# A minibinder against a DDE Tnp4 domain-containing protein

The target is a DDE Tnp4 domain-containing protein from Bilateria: MRFQFPCLTSIIDCFEIRIEHPKKLKAHAKTYSNYKKWTTAKYLIACHPSGGITFLSKGWGGRASDVHIVRQSGFLSSSYHQPGDQILADRGFTLGEDFAVLGTHLIMPAFTRGRKQLPGKDVEESRVKSNIRIHIVIGVLKGRFHILDGPIPMRLVKSQMDERQHRQEATIDKIVHVCAALVNMPSSVV

The starting binder has 64 residues: MSEKEKMYKENMGILVTYLPDLSKNDGITKEDYTKLIREVLGLFMSEEQTDNFIKELFKKVEEA

Co-folded model of the target and the binder:
Amino acid sequence: MRFQFPCLTSIIDCFEIRIEHPKKLKAHAKTYSNYKKWTTAKYLIACHPSGGITFLSKGWGGRASDVHIVRQSGFLSSSYHQPGDQILADRGFTLGEDFAVLGTHLIMPAFTRGRKQLPGKDVEESRVKSNIRIHIVIGVLKGRFHILDGPIPMRLVKSQMDERQHRQEATIDKIVHVCAALVNMPSSVV
Amino acid sequence: MSEKEKMYKENMGILVTYLPDLSKNDGITKEDYTKLIREVLGLFMSEEQTDNFIKELFKKVEEA
Repeated sequence: MRFQFPCLTSIIDCFEIRIEHPKKLKAHAKTYSNYKKWTTAKYLIACHPSGGITFLSKGWGGRASDVHIVRQSGFLSSSYHQPGDQILADRGFTLGEDFAVLGTHLIMPAFTRGRKQLPGKDVEESRVKSNIRIHIVIGVLKGRFHILDGPIPMRLVKSQMDERQHRQEATIDKIVHVCAALVNMPSSVV
Repeated sequence: MSEKEKMYKENMGILVTYLPDLSKNDGITKEDYTKLIREVLGLFMSEEQTDNFIKELFKKVEEA
């Protein structure tokens, strides 16, 4: 893994959680808000190749593209990256220029034009490890916890504006962050 | 500080920050999030290890 990508710092993907639809159609149609446009909440997640989960976004509407979430989640902040960093992502993350502006390099699968290019063994192992960690978080949230087994109640999805017009964290977002921290704990303890 | 110690401190900080907040502001009881912790950690750790972790976590939450 490190020999193929000596500066690889992040493996990224998105996942979705089902949420409850608003019951009042007219009120929903009149206001622009994240939770009123969605049947799912979508999260950007990043893992370090040698470590655990290193970034988790707030919830976004399920119709938001992966590209939009990366651009708006704060992941492109210079505080998360150093020049020379490499980011591994799936094909839908067409963000090469965005990462280039940070002095970083986006790596995507070389599968194009209906022909799958054979990746190096270390590249494929990195993608497999990334998918396993992401699936652990998703599996914990969706498959094991009845409170999170969706549709998530609207009261858990709502976010409120504070006095400075900053959006407060939704209850479900706090729970997802707790789950991610718990998934990280076994590797930090053992 | 080692990478493992750094991860532990960061993730423990998340738990110490969010669990009291969930209880105070979102109605998630101590019983509720204890159940969540057991379900997540039970995938990776023994029941004894999970119990010890929960005791340490609650001690740190009380100290905060």

The site centres on a target helix with polar Thr171 and Lys174 at one end, followed by hydrophobic Val178, Ala181 and Leu182. It extends into the tail from Met185 and sideways to Arg144 and Phe145. The binder lays its first helix along this surface, supported by its other helices and loops.

All structures and binding effects here are computed, not measured. Each mutant is made from the baseline, the best design up to that point.

## The first helix

The first mutant changes tyrosine 18 to histidine, aspartate 26 to asparagine, glutamate 39 to aspartate and phenylalanine 44 to histidine. Tyr18 hydrogen-bonds to target Glu169, Asp26 pairs with Lys174, Glu39 grazes Arg144 and Phe44 rests on Pro186. This variant is predicted to bind far more weakly than the baseline. The pose shifts, and losing both the hydrogen bond and the salt bridge probably contributes.

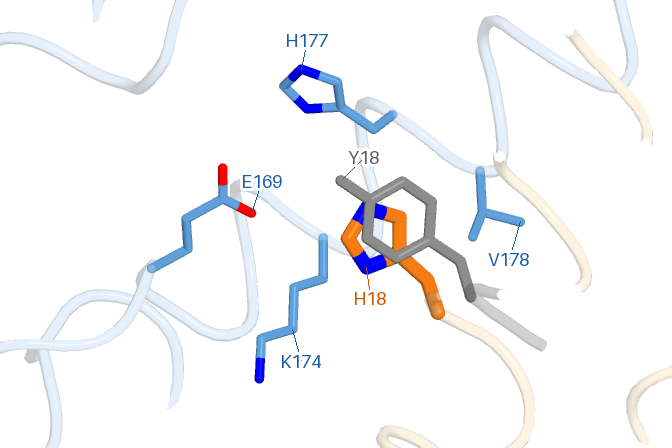
Tyrosine 18 to histidine, old side chain gray and new orange, with target Glu169, Lys174, His177 and Val178 in blue. Throughout, dashed lines are the polar contacts of just the one model drawn; the text counts only contacts that most of the models share.

Next come isoleucine 14 to serine, tyrosine 18 to glutamine, aspartate 26 to asparagine and leucine 43 to tyrosine. Ile14 covers target Ala181, and Leu43 brushes Arg144. The modelled complex appears much less stable, with no reliable placement. The same polar anchors are altered, and serine offers little hydrophobic cover.

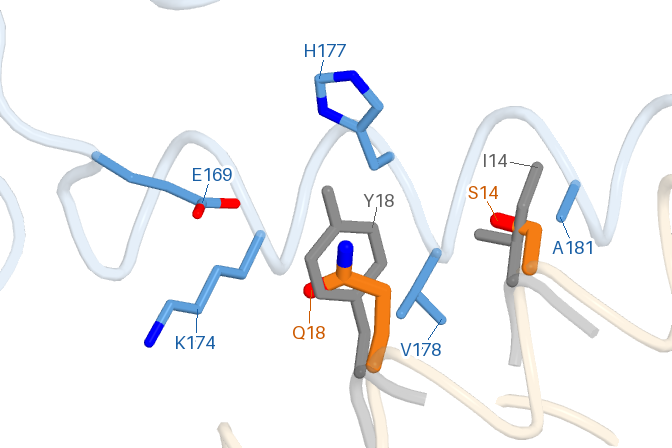
Tyrosine 18 to glutamine and isoleucine 14 to serine, with target Glu169, Lys174, His177 and Ala181.

Another mutant combines lysine 4 to arginine, leucine 15 to phenylalanine, leucine 19 to alanine and isoleucine 28 to threonine. Leu15 sits against target Val178, Ala181 and Leu182, and Leu19 against Val178; the other two are peripheral. Predicted affinity turns out far lower, and the pose is uncertain. Enlarging one leucine while trimming its neighbour may spoil their fit.

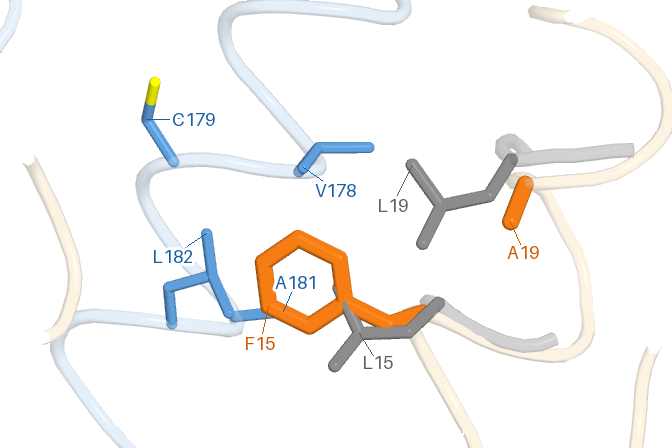
Leucine 15 to phenylalanine and leucine 19 to alanine, overlaid on the earlier pose, with target Val178, Ala181 and Leu182.

Leucine 19 to alanine returns, paired with glutamine 49 to lysine, at a third-helix position with no lasting target contact. Expected affinity is sharply reduced, and no convincing complex forms. Alanine is the likelier cause, being too short to cover target Val178.

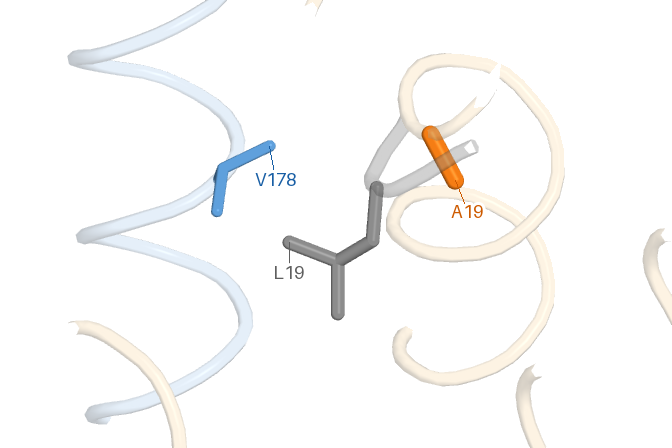
Leucine 19 to alanine, with target Val178.

Leucine 15 to glutamate and leucine 43 to lysine alter the contacts around target Ala181 and beside Arg144. The mutant is expected to bind much more weakly. It has no dependable pose, but burying a carboxylate against hydrophobic side chains should be costly.

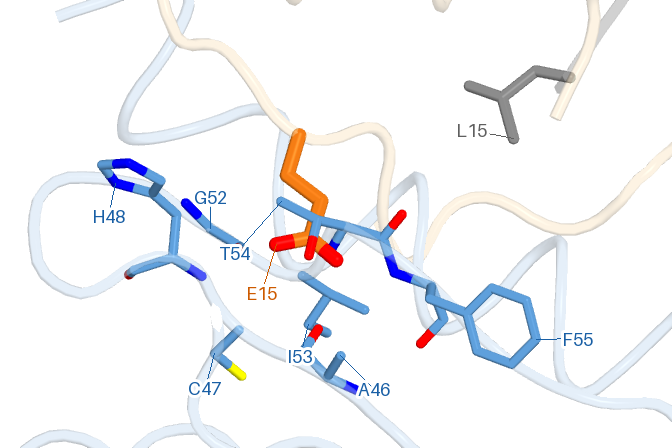
Leucine 15 to glutamate, overlaid on the earlier pose, with target Ala46 to His48 and Gly52 to Phe55.

## The loop after the second helix and the central patch

Tyrosine 33 to phenylalanine changes a residue without steady target contact, while leucine 41 to proline replaces a loop residue lying on target Pro186. Carrying both, the modelled complex appears more stable, and this becomes the baseline. Phe33 makes no contact and Pro41 only skims Arg144, but the binder shifts, bringing its Lys4 and Tyr8 onto Pro186. Proline may reshape the loop, though the two mutations cannot be separated.

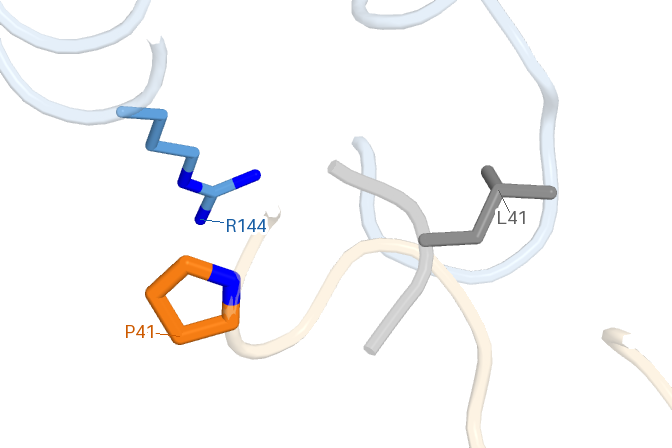
Leucine 41 to proline, with the old binder overlaid on the new pose, beside target Arg144.

On this background come tyrosine 8 to phenylalanine, asparagine 11 to valine, leucine 15 to phenylalanine and phenylalanine 44 to tyrosine. All four original residues touch target Met185, and Asn11 hydrogen-bonds to Asn184. Computed affinity turns out far lower, without a trustworthy pose. Valine cannot make that bond, and a ring may crowd position 15.

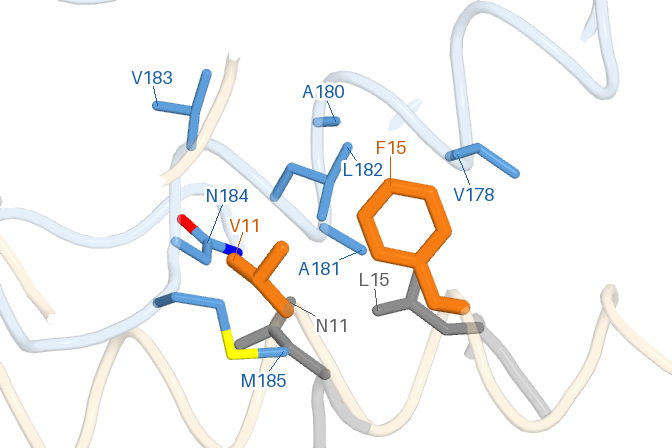
Asparagine 11 to valine and leucine 15 to phenylalanine, overlaid on the earlier pose, with target Val178, Ala181, Asn184 and Met185.

A related mutant has tyrosine 8 to phenylalanine, asparagine 11 to tyrosine, leucine 15 to valine and leucine 43 to alanine. In the baseline, Leu43 now lies on target Leu182. Predicted affinity is greatly reduced, and the placement is unresolved. Position 15 may tolerate shrinking no better than enlarging, although Asn11 is also gone.

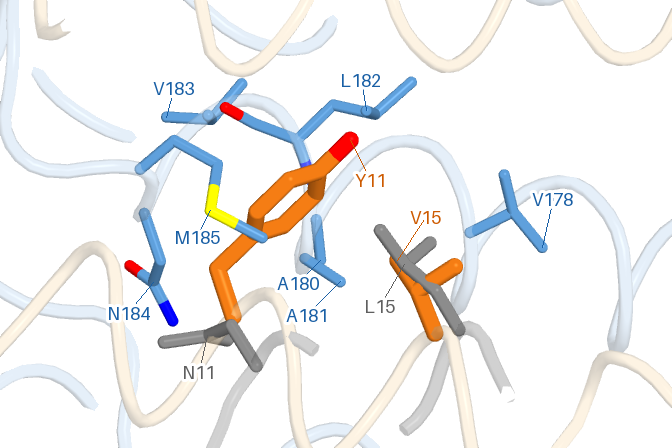
Asparagine 11 to tyrosine and leucine 15 to valine, overlaid on the earlier pose, with target Val178, Ala181, Leu182 and Asn184.

Proline 41 to leucine reverts the residue near target Arg144, and leucine 43 to arginine replaces the contact with Leu182. This variant is predicted to bind more weakly. Leu41 regains target Pro186 as binder Lys4 and Tyr8 lose it, and Arg43 approaches Arg144. Either the rearrangement or charge repulsion could be responsible.

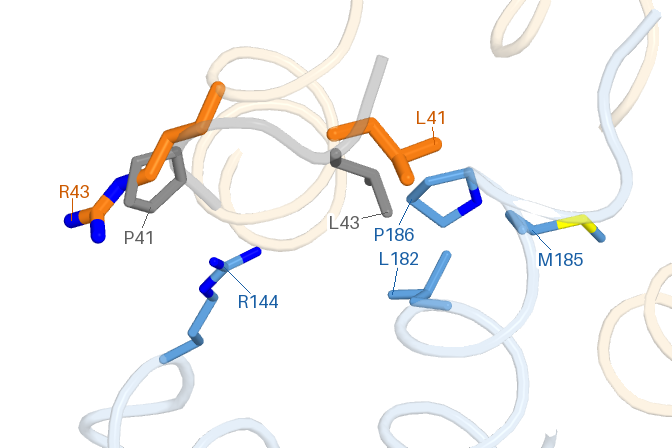
Leucine 43 to arginine and proline 41 to leucine, with the old binder overlaid on the new pose, near target Arg144, Leu182 and Pro186.

Aspartate 21 to leucine, leucine 43 to phenylalanine, phenylalanine 44 to tyrosine and phenylalanine 53 to arginine arrive together. Asp21 pairs with target Lys174, and Phe53 covers Leu182 and Met185. The modelled complex appears far less stable and has no settled geometry. Removing a salt bridge and putting charge on a hydrophobic patch are both plausible causes.

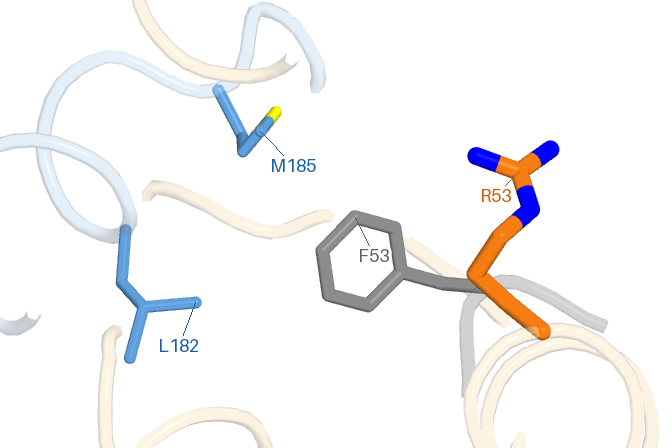
Phenylalanine 53 to arginine, overlaid on the earlier pose, with target Leu182 and Met185.

## The faces of the three helices

Tyrosine 18 to phenylalanine accompanies leucine 36 to valine. Tyr18 bonds to target Glu169, while Leu36 touches Phe145 and Leu182. Predicted affinity turns out much lower, with no credible pose. These conservative changes suggest that the hydroxyl, the leucine's reach, or both matter.

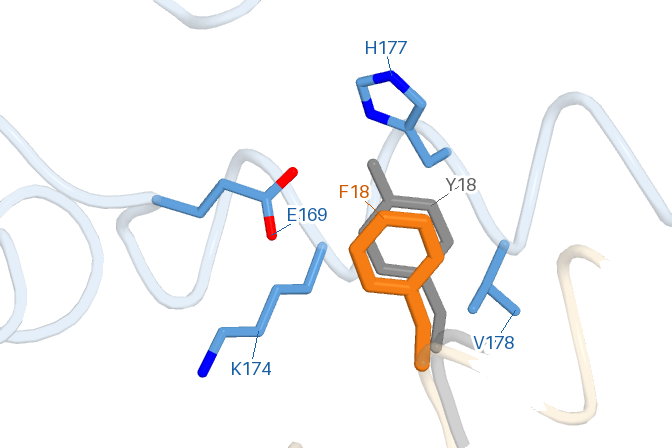
Tyrosine 18 to phenylalanine, with target Glu169, Lys174, His177 and Val178.

Leucine 15 to tyrosine and phenylalanine 53 to glutamine replace residues that share target Leu182 and Met185. Expected affinity is heavily reduced, and the binder cannot be placed reliably. Both add polar groups to a surface that seems to prefer hydrocarbon.

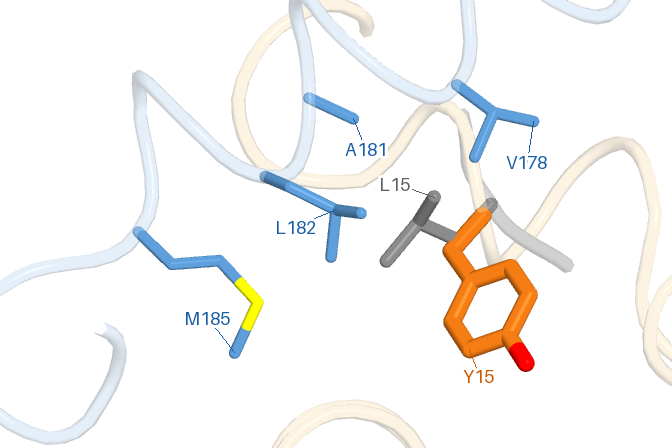
Leucine 15 to tyrosine, with target Val178, Ala181, Leu182 and Met185.

Then come tyrosine 8 to isoleucine, tyrosine 18 to isoleucine, leucine 22 to tyrosine and leucine 36 to isoleucine. The originals touch target Pro186, Glu169, Lys174 and Phe145, respectively. The variant is expected to bind far more weakly, and its pose is doubtful. Hydrophobicity alone seems insufficient when side-chain shapes change across the interface.

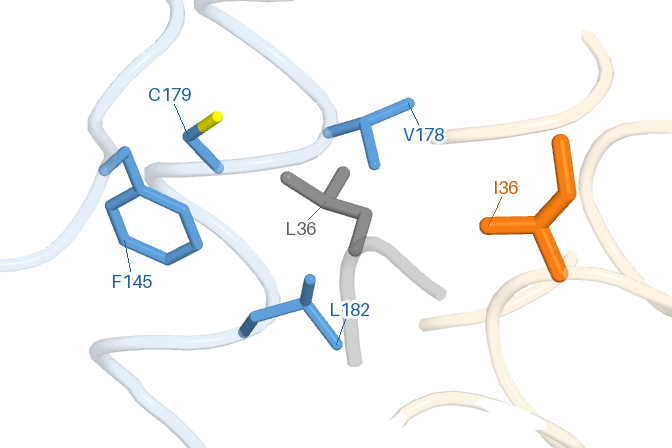
Leucine 36 to isoleucine, overlaid on the earlier pose, with target Phe145, Val178 and Leu182.

Leucine 22 to methionine and leucine 36 to glutamate change the contacts with target Lys174 and with Phe145 and Leu182. The modelled complex appears less stable. Met22 extends to target Ile175 and Val178, and Glu36 hydrogen-bonds to the backbone of His146 and Ile147. Those gains may not repay the hydrophobic packing that Leu36 provided.

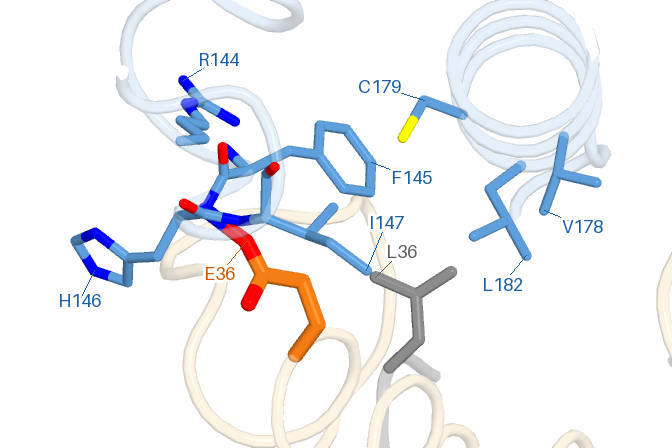
Leucine 36 to glutamate, with target Phe145, His146, Ile147 and Leu182.

## The target helix and its edges

This mutant takes asparagine 11 to glutamine, leucine 19 to alanine, lysine 24 to glutamate and leucine 43 to valine. Asn11 bonds to target Asn184, the leucines touch Val178 and Leu182, and Lys24 has no steady partner. Computed affinity turns out far lower. Gln11 keeps the hydrogen bond, but Ala19 and Val43 lose contact, which points toward the shortened leucines.

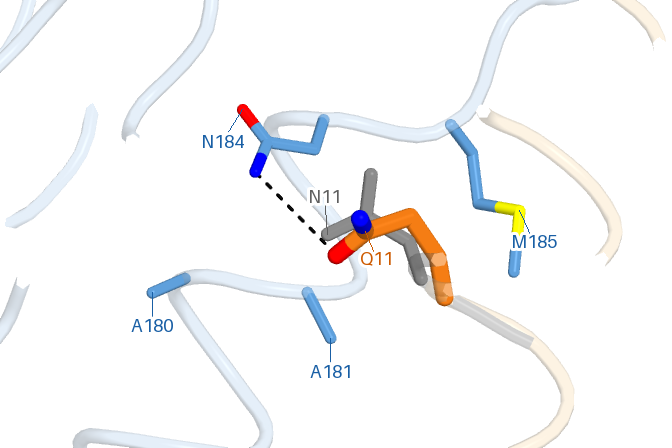
Asparagine 11 to glutamine, with target Ala181, Asn184 and Met185.

Asparagine 11 to isoleucine, isoleucine 14 to threonine, leucine 22 to tryptophan and asparagine 25 to tyrosine span the first helix. The first two positions meet target Ala181, and the others lie by Lys174. Predicted affinity is strongly reduced, leaving no clear pose. The lost amide and added aromatic bulk could each contribute.

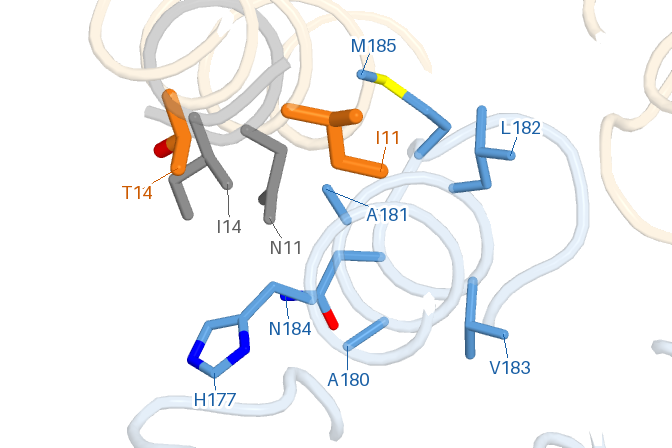
Asparagine 11 to isoleucine and isoleucine 14 to threonine, overlaid on the earlier pose, with target His177, Ala181 and Asn184.

Proline 20 to leucine, serine 23 to threonine, glutamate 39 to arginine and glutamine 49 to lysine all change residues without persistent target contact. This variant is predicted to bind more strongly, and it becomes the baseline. Lys49 grazes target Ser187 and Val190, while binder Asp26 and Phe33 gain packing on Lys174 and Val178. These modest changes hardly explain the result; removing a helical proline may steady the fold. Lys49's presence here strengthens the earlier suspicion of Ala19.

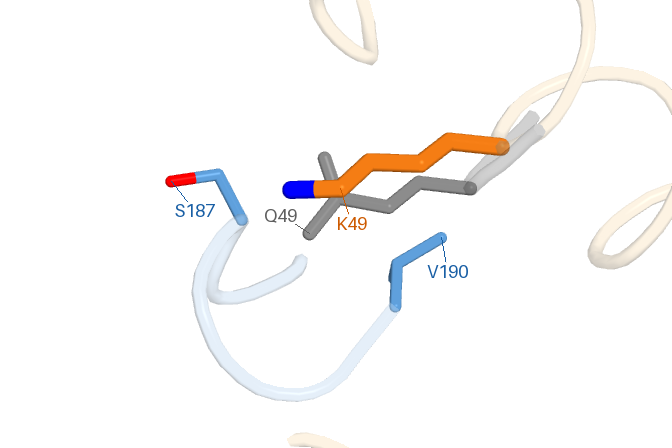
Glutamine 49 to lysine, with target Ser187 and Val190.

Lysine 4 to leucine, isoleucine 14 to threonine, asparagine 25 to alanine and leucine 36 to tyrosine follow. Lys4 now hydrogen-bonds to target Ser188, Ile14 covers Ala181, Asn25 brushes Lys174 and Leu36 meets Phe145. The modelled complex appears much less stable, with an ill-defined pose. Lost contacts or a poorly fitting ring at position 36 could account for it.

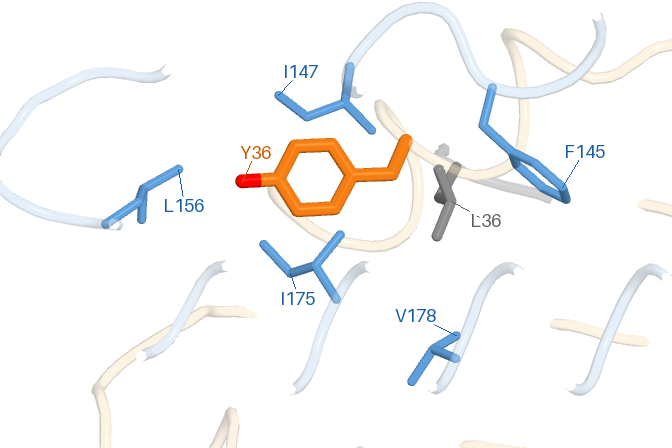
Leucine 36 to tyrosine, overlaid on the earlier pose, with target Phe145, Ile147, Ile175 and Val178.

## What the target wants

The best design carries Leu20, Thr23, Phe33, Arg39, Pro41 and Lys49, and has a confidently predicted interface: MSEKEKMYKENMGILVTYLLDLTKNDGITKEDFTKLIRRVPGLFMSEEKTDNFIKELFKKVEEA

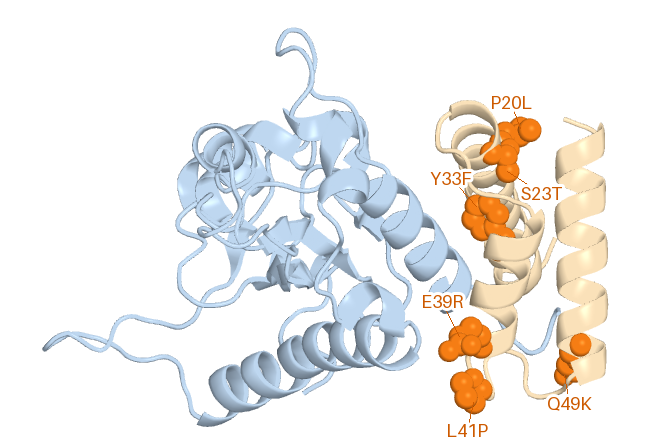
The final complex, target pale blue and binder pale orange, with side chains that differ from the start as orange spheres.

The predictions favor closely fitted hydrophobic residues in the centre: binder Ile14 and Leu15 on the target helix, Leu36 on Phe145, and Phe53 over Leu182 and Met185, with leucines kept at 19 and 43. Around these, they favor binder Asn11 bonding to Asn184, Tyr18 bonding to Glu169, and aspartates at 21 and 26 facing Lys174. Binder Lys4 and Tyr8 hold the target's tail.

They disfavor shortened, aromatic or charged replacements for these leucines, and the removal of polar anchors. Every mutant included several mutations, so these preferences remain inferences. Both predicted gains come from changing peripheral positions while leaving the central side chains intact.